Engineer: The target is a NIPSNAP domain-containing protein from Gammaproteobacteria: MKQLRIYTLKDKNTAETYFHHHWPKHLISLPKFGIFINNVYLGTDDQASQVIAIVTLPDGCDPHALNQEYMRSEEFKADMEGFDISGIIRVEEISLETTLF

The starting binder is a 126-residue nanobody: QVQLVESGGGSVQAGGSLRLSCAASGNTDTILLVGWFRQAPGKEREGVAALFIPLDKTYYADSVKGRFTVSLDNAKNTVYLQMNSLKPEDTALYYCAANDDWRLIPLLSTETYNYWGQGTQVTVSA

The predicted pose of the binder on its target:
Amino acid sequence: MKQLRIYTLKDKNTAETYFHHHWPKHLISLPKFGIFINNVYLGTDDQASQVIAIVTLPDGCDPHALNQEYMRSEEFKADMEGFDISGIIRVEEISLETTLF
Amino acid sequence: QVQLVESGGGSVQAGGSLRLSCAASGNTDTILLVGWFRQAPGKEREGVAALFIPLDKTYYADSVKGRFTVSLDNAKNTVYLQMNSLKPEDTALYYCAANDDWRLIPLLSTETYNYWGQGTQVTVSA
């Protein structure tokens, strides 16, 4: 199952920090939980405070339970070392059925 | 489901201290965030402090930084708010709140929290 995830950060600098310093760690840690990362983007212009990811979850998973398992893990703790979590002001997820090509 | 019960409120003179307790029961393993809120008469409920459990990180409103401390006792499923150097402006009904949804992360916003206690009164006299 694919999801579009939109992380809205408090400002552009926080989004750049999350994208450049913390998301590379997620690229290593998330696959250990069966989460494949299709792409991660840093927004621009009016969306410069956003980080956007496309991920693929295991078939038949409960996404909420899986993300809670990850967030309670030592991998998540290590990934987020030095990052101020209060800088994430909203996380949205959109379930995706299929691709055009 | 999660239930939250606050205790420890009371009356104290300015400069005094109180410790509030928030006992959690039910599916407490799902909780990611615990917050303390307060509401003075005629005012909106405001965030005071929060604990983000996965990172063991605490956050405070500017008005209480250095005076209030949040802590967790995992063995008792209880979160505490230690309130020192109390001022008359701290007089309010204090609420404990919890969040188990990874997608809702303004730490001091009421919208982030989906479980609430009934509150405990704190009164600080001049």
């Amino acid at each position: 199952m694919k999801q579009l995830r939109i992380y809205t950060l408090k400002d552009k600098n926080t989004a750049e920090t999350y994208f450049h310093h913390h998301w590379p760690k997620h690229l290593i840690s998330l696959p250990k939980f069966g989460i494949f990362i299709n792409n991660v983007y840093l927004g621009t212009d009016d969306q410069a405070s956003q980080v956007i990811a496309i991920v693929t979850l295991p078939d038949g998973c409960d996404p909420h339970a899986l993300n809670q398992e990850y967030m309670r893990s030592e991998e998540f703790k290590a990934d987020m070392e030095g990052f101020d979590i209060s800088g994430i002001i909203r996380v949205e997820e959109i379930s995706l059925e299929t691709t055009l090509f | 489901q999660v239930q939250l019960v606050e205790s420890g409120g009371g009356s104290v003179q300015a400069g005094g201290s109180l410790r509030l307790s928030c006992a959690a029961s039910g599916n407490t393993d799902t909780i990611l965030l615990v917050g303390w809120f307060r509401q003075a008469p005629g005012k909106e409920r405001e965030g005071v402090a929060a604990l983000f459990i996965p990172l063991d990180k605490t956050y405070y409103a500017d008005s209480v930084k250095g005076r209030f401390t949040v802590s967790l006792d995992n063995a008792k499923n209880t979160v505490y708010l230690q309130m020192n150097s109390l001022k008359p402006e701290d007089t309010a009904l204090y609420y404990c709140a919890a969040n188990d949804d990874w997608r809702l992360i303004p730490l001091l916003s009421t919208e982030t929290y989906n479980y609430w206690g009934q509150g405990t009164q704190v009164t600080v006299s001049a």

Where do they meet?

Analyst: The binder's CDR1 loop lies against helical target residues Gln68, Met71 and Arg72. CDR2 covers a hydrophobic target patch of Met71, Phe76, Met80 and Ile85, while CDR3 reaches the target strand carrying Ile89 and Val91. Numbering is sequential along each chain, not an antibody scheme. All structures and binding effects here are computed rather than measured, and may be mistaken.

Engineer: Would the P54K+D101G variant bind less well than the starting design?

Analyst: Yes, far less well, by prediction. Binder Pro54 in CDR2 rests on target Met71 and Phe76, and Asp101 in CDR3 on target His64. The variant has no reliable placement, so contacts can't explain the loss, though a charge beside that hydrophobic patch could be costly. The start remains our baseline.

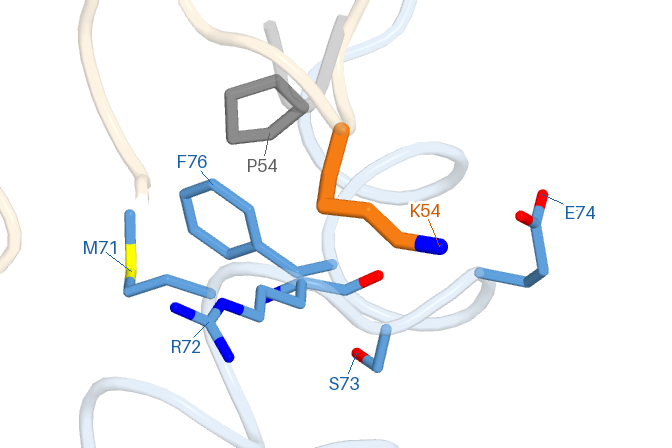
P54K near target Met71, Arg72 and Phe76, with the old side chain gray, the new one orange and target residues blue. Only one of the repeated predictions is pictured each time, with dashes for its possible hydrogen bonds; the discussion ignores those that don't recur across predictions.

Engineer: What happens to binding if we go with I31G+P106V?

Analyst: Predicted binding gets weaker, so neither is kept. In the baseline, the backbone of binder Ile31 hydrogen-bonds to target Arg72, and Pro106 lies against target Ile89. The variant's position is uncertain. Both mutations could loosen their loops, but that is only an inference.

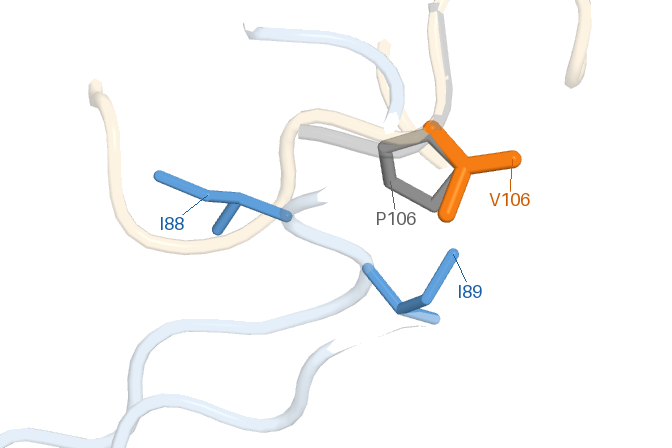
P106V beside target Ile88 and Ile89.

Engineer: Does L32H+P54G leave binding unchanged?

Analyst: No, modelled binding goes down, and the baseline stays. Binder His32 still meets target Met71, as leucine does. Gly54, however, gives up proline's packing against target Met71 and Phe76, and neighboring Leu55 loses target Lys77. Thinner CDR2 packing may be responsible, though the histidine could contribute.

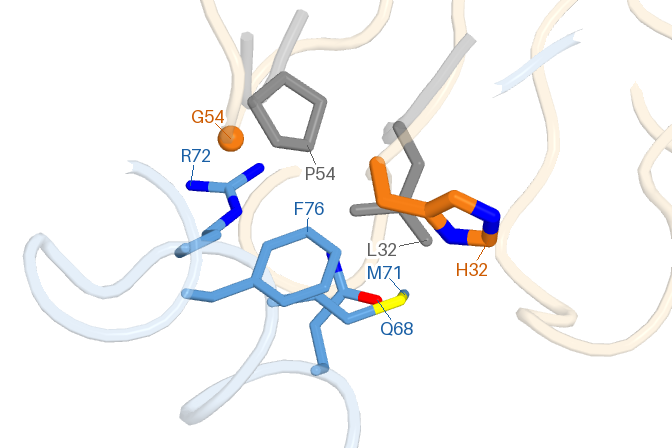
L32H and P54G with target Gln68, Met71, Arg72 and Phe76.

Engineer: What happens to binding in the K57Q variant?

Analyst: It is predicted to rise sharply. Binder Lys57 in CDR2 has no steady partner, whereas Gln57 hydrogen-bonds to the backbone of target Phe83 and Ile85. The shorter, neutral amide can both donate and accept hydrogen bonds, which probably suits this exposed backbone. K57Q joins the baseline.

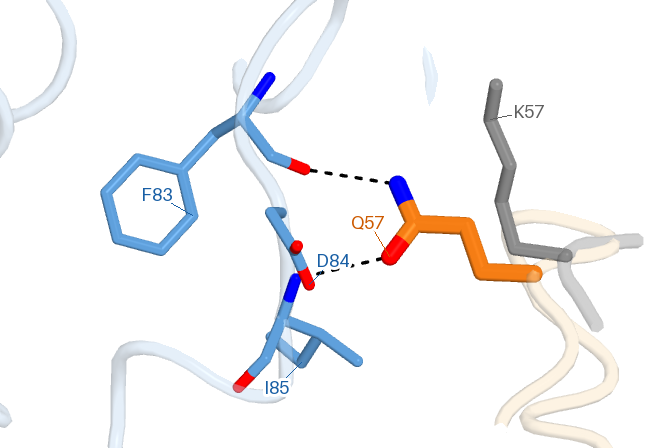
K57Q beside target Phe83, Asp84 and Ile85.

Engineer: Can you tell me whether T30S+I105L damages the interface?

Analyst: Binding is expected to hold at about the same level. Binder Thr30 only grazes the target in this baseline, while Ser30 makes a backbone hydrogen bond to target Gln68. Leu105 trades isoleucine's packing against target Ile88 for a faint touch on Ile89. These changes may offset each other, and the pair isn't adopted.

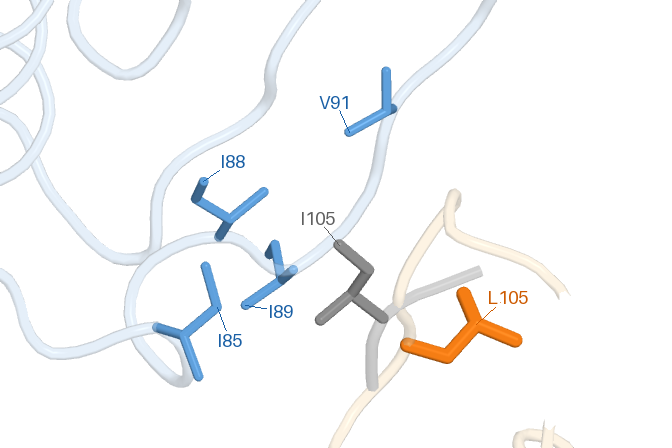
I105L among target Ile85, Ile88, Ile89 and Val91.

Engineer: Would P106I+L107P bind less well than the baseline?

Analyst: No, it is predicted to bind better, and both carry forward. The contacts don't show why: before and after, binder position 106 brushes target Ile89 and position 107 rests on target Ser86. Moving the proline along CDR3 may favor a shape that fits, but neither mutation can be credited alone.

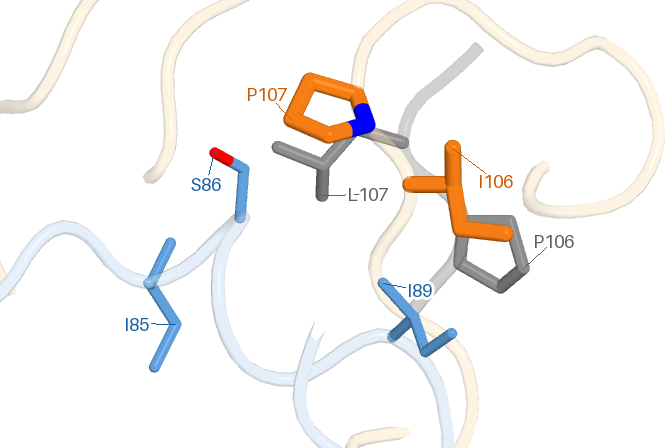
P106I and L107P near target Ile85, Ser86 and Ile89.

Engineer: What if we go with I31W+P54L?

Analyst: Computed binding gets much weaker, and we keep the baseline. Binder Trp31 preserves the backbone bond to target Arg72, but position 54 shifts from target Met71 and Phe76 to Arg72 and Lys77. Binder Leu32 and Phe52 also lose target Met71. Uncovering that hydrophobic patch plausibly outweighs the contacts gained elsewhere.

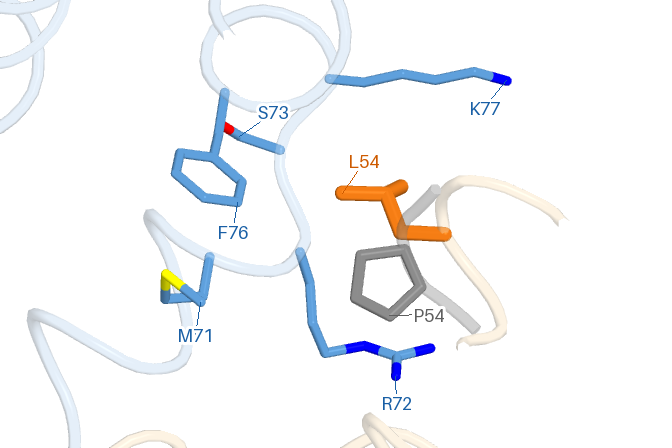
P54L with target Met71, Arg72, Phe76 and Lys77.

Engineer: Does L32I+I105L leave binding unchanged?

Analyst: Yes, roughly unchanged in the prediction, so the baseline stands. Binder Ile32 keeps target Met71 but loses Gln68, and Leu105 sits against target Ile85 just as isoleucine does. The backbone bond from binder Ile31 to target Arg72 disappears. Conserving size and hydrophobicity seems enough here.

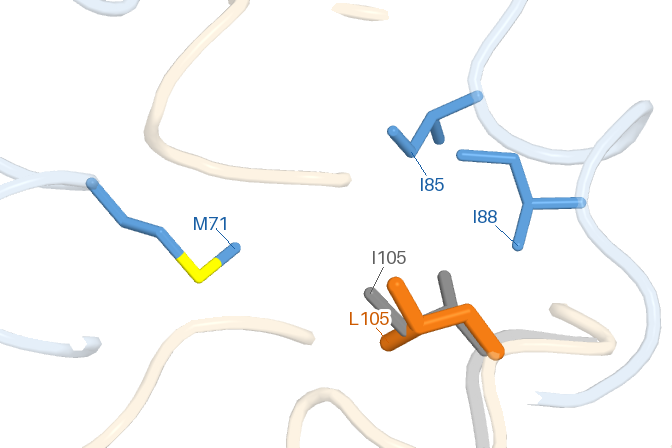
I105L near target Met71, Ile85 and Ile88.

Engineer: What happens to binding in the T30S+W102L variant?

Analyst: It likely goes up, according to the prediction, and this becomes the baseline. Binder position 30 keeps its backbone bond to target Gln68. Binder Trp102 spreads over target Arg5, Tyr7, Asn67, Met71, Val91 and Glu93, while Leu102 retains only Met71. Yet binder Leu104 now reaches target Ile89, and Ile105 gains target Ile88 and a backbone-to-backbone hydrogen bond with Ile89. A smaller residue may let CDR3 settle along the strand, although no round isolates W102L.

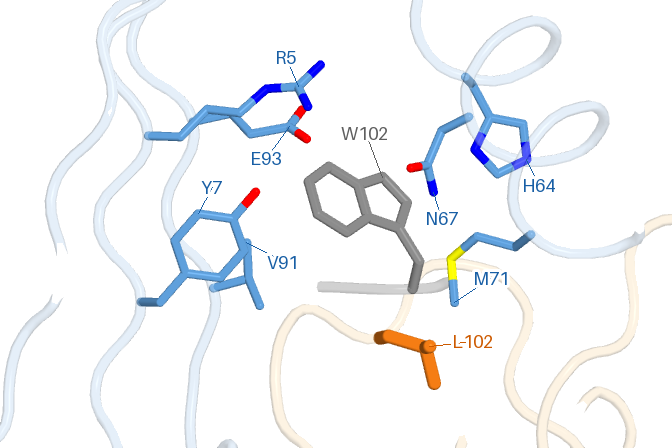
W102L with target Arg5, Tyr7, Asn67, Met71, Val91 and Glu93.

Engineer: Could you tell me whether L55V+D101E harms the interface?

Analyst: Yes, predicted binding suffers badly, and both are dropped. Binder Leu55 spans target Phe76, Lys77 and Met80, but the shorter valine reaches only Lys77. Binder Glu101 gains firmer contact with target His64, while CDR3 loses some packing against target Ile85 and Ile89. Lost hydrophobic coverage is a plausible cause.

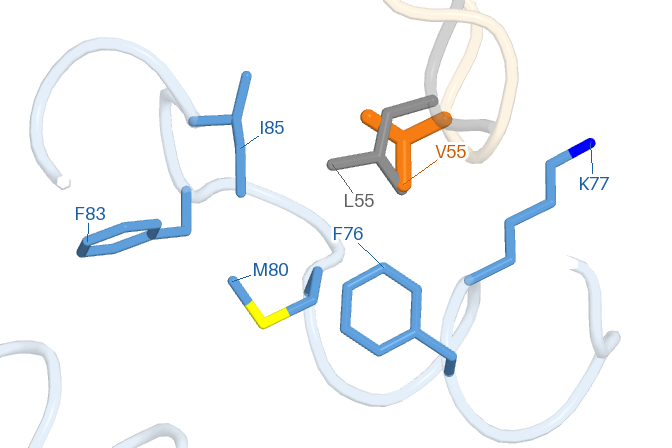
L55V beside target Phe76, Lys77 and Met80.

Engineer: Would I31W+Y59I bind less well than the baseline?

Analyst: Yes, it is expected to bind much less well, so it is set aside. Binder position 31 has no steady contact either way. Tyr59 in CDR2 hydrogen-bonds to target Asp84 and lies against Asp84 and Ser86, whereas isoleucine merely skims Ser86. This polar edge probably rewards tyrosine's reach and hydroxyl, though Trp31 may carry its own cost.

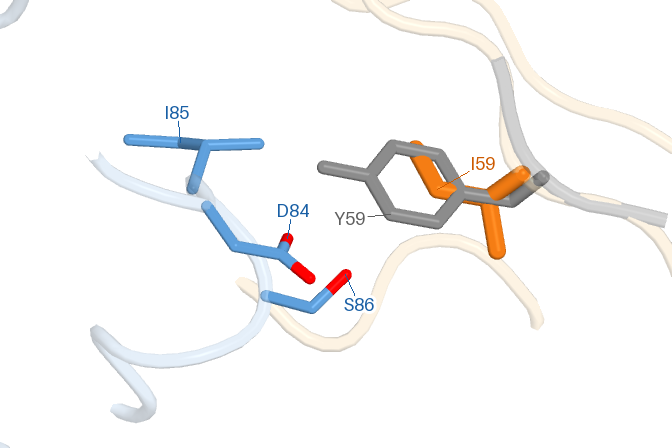
Y59I near target Asp84, Ile85 and Ser86.

Engineer: What happens if we go with L104S+I105K?

Analyst: Modelled binding weakens greatly, and neither is kept. Binder Ser104 hardly reaches target Ile89, which leucine covers. Binder Lys105 still lies along target Ile85 and Ile88 but loses the backbone bond with Ile89. A small polar group and a charge seem poor partners for these isoleucines.

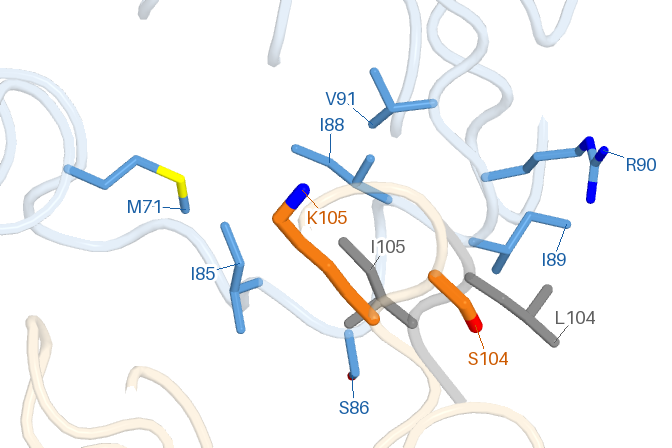
L104S and I105K with target Ile85, Ile88 and Ile89.

Engineer: Does L55S+I105L leave binding where it is?

Analyst: No, predicted binding falls steeply, and the baseline stays. No dependable arrangement emerges, so the new contacts are unknown. Because I105L appears in two neutral pairs, suspicion falls on replacing binder Leu55, which covers target Phe76 and Met80, with a small polar serine. Those pairs come from earlier baselines, though.

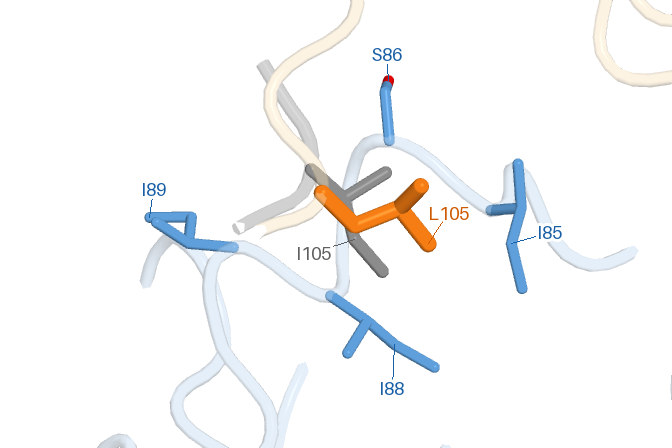
I105L beside target Ile85, Ser86, Ile88 and Ile89.

Engineer: What happens to binding in the D29Y variant?

Analyst: It is predicted to stay about level, and Asp29 remains in the binder. The hydrogen bond to target Arg72 comes from the binder's backbone, so it survives the swap. Tyrosine also leans on that arginine, but the added contact brings no evident benefit.

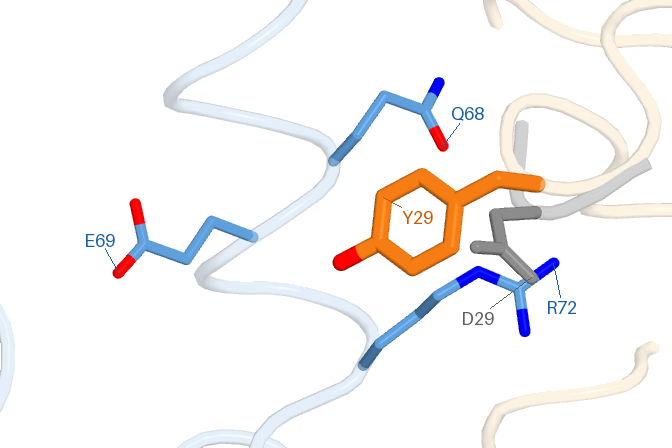
D29Y near target Gln68, Glu69 and Arg72.

Engineer: Can you say whether I31L+I105D damages the interface?

Analyst: Yes, binding is expected to suffer, so the baseline holds. Binder position 31 still has no steady partner. Binder Asp105 keeps the backbone bond with target Ile89 but loses the packing against Ile85 and Ile88, and binder Leu104 comes off target Ile89. The backbone bond apparently can't make up for a carboxylate replacing a hydrophobic side chain.

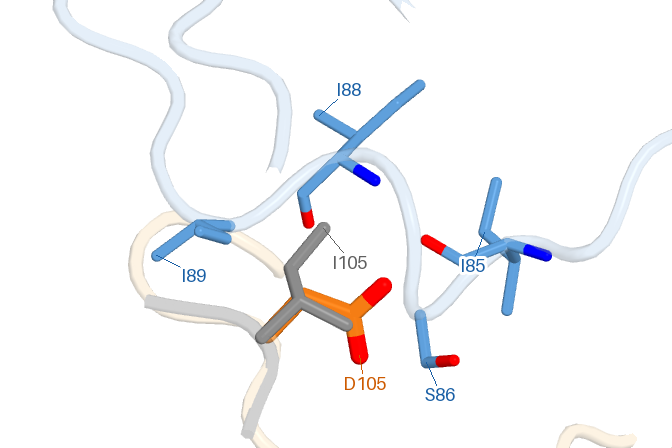
I105D among target Ile85, Ile88 and Ile89.

Engineer: Would the P107N variant bind less well than the baseline?

Analyst: Yes, far less well in the prediction, so proline stays. Binder Pro107 rests on target Ser86, which asparagine only grazes. The effect spreads: binder Leu104 and Ile106 lose target Ile89, and Ile105 loses target Ile85. This single mutation suggests that proline's ring holds CDR3 in shape for its neighbors to pack.

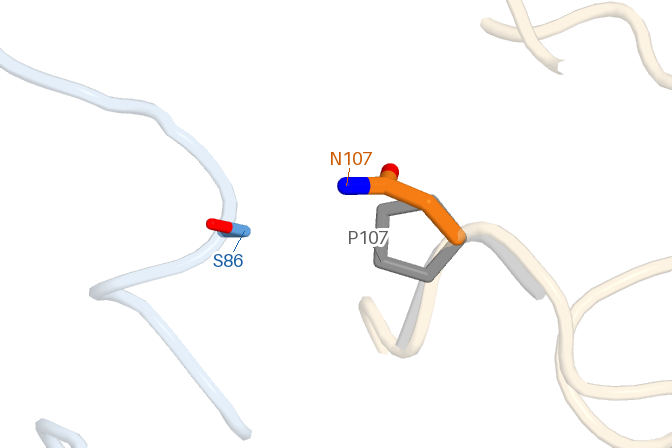
P107N beside target Ser86.

Engineer: What happens to binding if we choose L32Y+I105Q?

Analyst: Computed binding gets far weaker, and the pair is left behind. Binder Tyr32 adds a hydrogen bond to target Asn67, and Gln105 adds one to the backbone of target Ile88. But position 105 stops packing against target Ile85 and Ile88, binder Phe52 loses target Phe76, and the backbone bonds to target Gln68 vanish. The new bonds seem not to repay those losses.

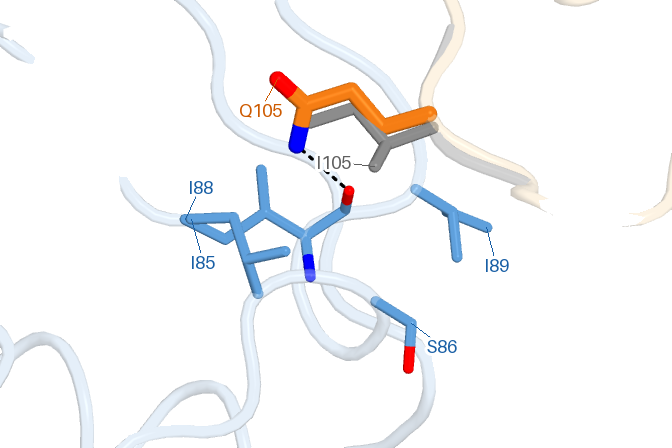
I105Q with target Ile85, Ile88 and Ile89.

Engineer: Does F52V+L55V leave binding unchanged?

Analyst: No, predicted binding drops a long way, and we keep the baseline. Binder Phe52 bridges target Met71, Phe76 and Ile85, while valine reaches only Ile85. Binder Val55 meets target Met80 and Ile85 but lacks leucine's hold on Phe76 and Lys77. Two valines are probably too small to cover this patch.

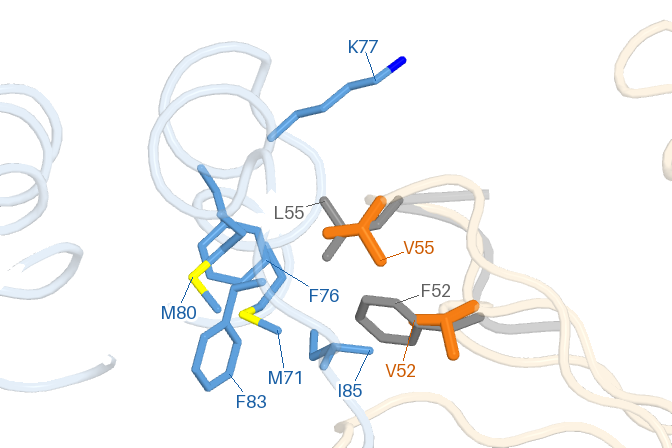
F52V and L55V near target Met71, Phe76, Lys77, Met80 and Ile85.

Engineer: What happens to binding in the S30A+P107R variant?

Analyst: It is expected to fall sharply, so neither is adopted. Binder Ala30 loses the backbone bond to target Gln68. Arg107 still contacts target Ser86, yet binder Leu104 and Ile105 lose target Ile89 and Ile85, respectively. That echoes P107N and fits a shaping role for proline, though S30A may share the blame.

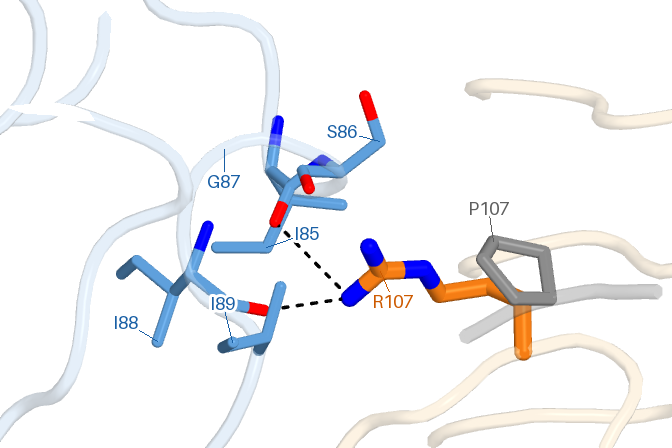
P107R beside target Ile85, Ser86 and Ile89.

Engineer: Which design comes out best overall?

Analyst: The one carrying T30S+K57Q+W102L+P106I+L107P. It is predicted to bind far better than the start, with a confidently modelled interface. Its sequence is: QVQLVESGGGSVQAGGSLRLSCAASGNTDSILLVGWFRQAPGKEREGVAALFIPLDQTYYADSVKGRFTVSLDNAKNTVYLQMNSLKPEDTALYYCAANDDLRLIIPLSTETYNYWGQGTQVTVSA

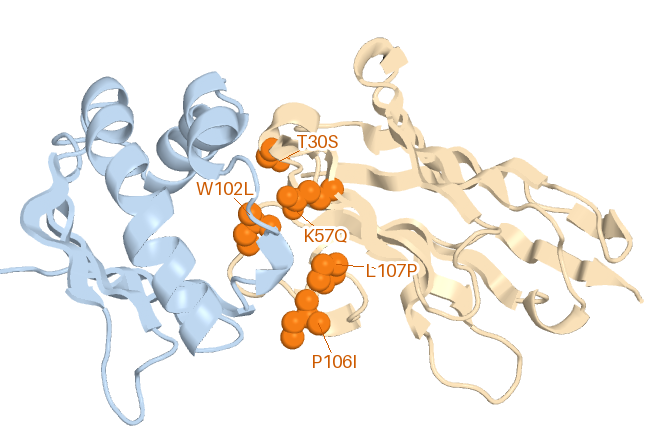
The whole final complex, with the target pale blue, the binder pale orange and side chains that differ from the start as orange spheres.

Engineer: So what does this target want from a binder?

Analyst: The predictions favor hydrophobic coverage with well-placed hydrogen bonds at its edge. In CDR2, that means bulky Phe52 and Leu55, along with Pro54, over the target patch of Met71, Phe76, Met80 and Ile85. Beside them, binder Gln57 offers an amide to the target backbone, the clearest single gain, and Tyr59 hydrogen-bonds to target Asp84.

In CDR3, they favor leucine at 102 against target Met71, aliphatic side chains at 104 to 106 against target Ile85, Ile88 and Ile89, and proline at 107. Binder Arg103 and Ile105 pair their backbones with target Val91 and Ile89. CDR1 supplies backbone bonds to target Gln68 and Arg72, plus leucine or isoleucine at 32, and position 29 tolerates tyrosine.

They disfavor shrinking binder positions 52, 55 or 59, replacing Pro54 or Pro107, and putting polar or charged groups at 104 or 105, although most of that evidence comes from paired mutations. Added contacts tend not to help predicted binding when hydrophobic packing is lost in exchange.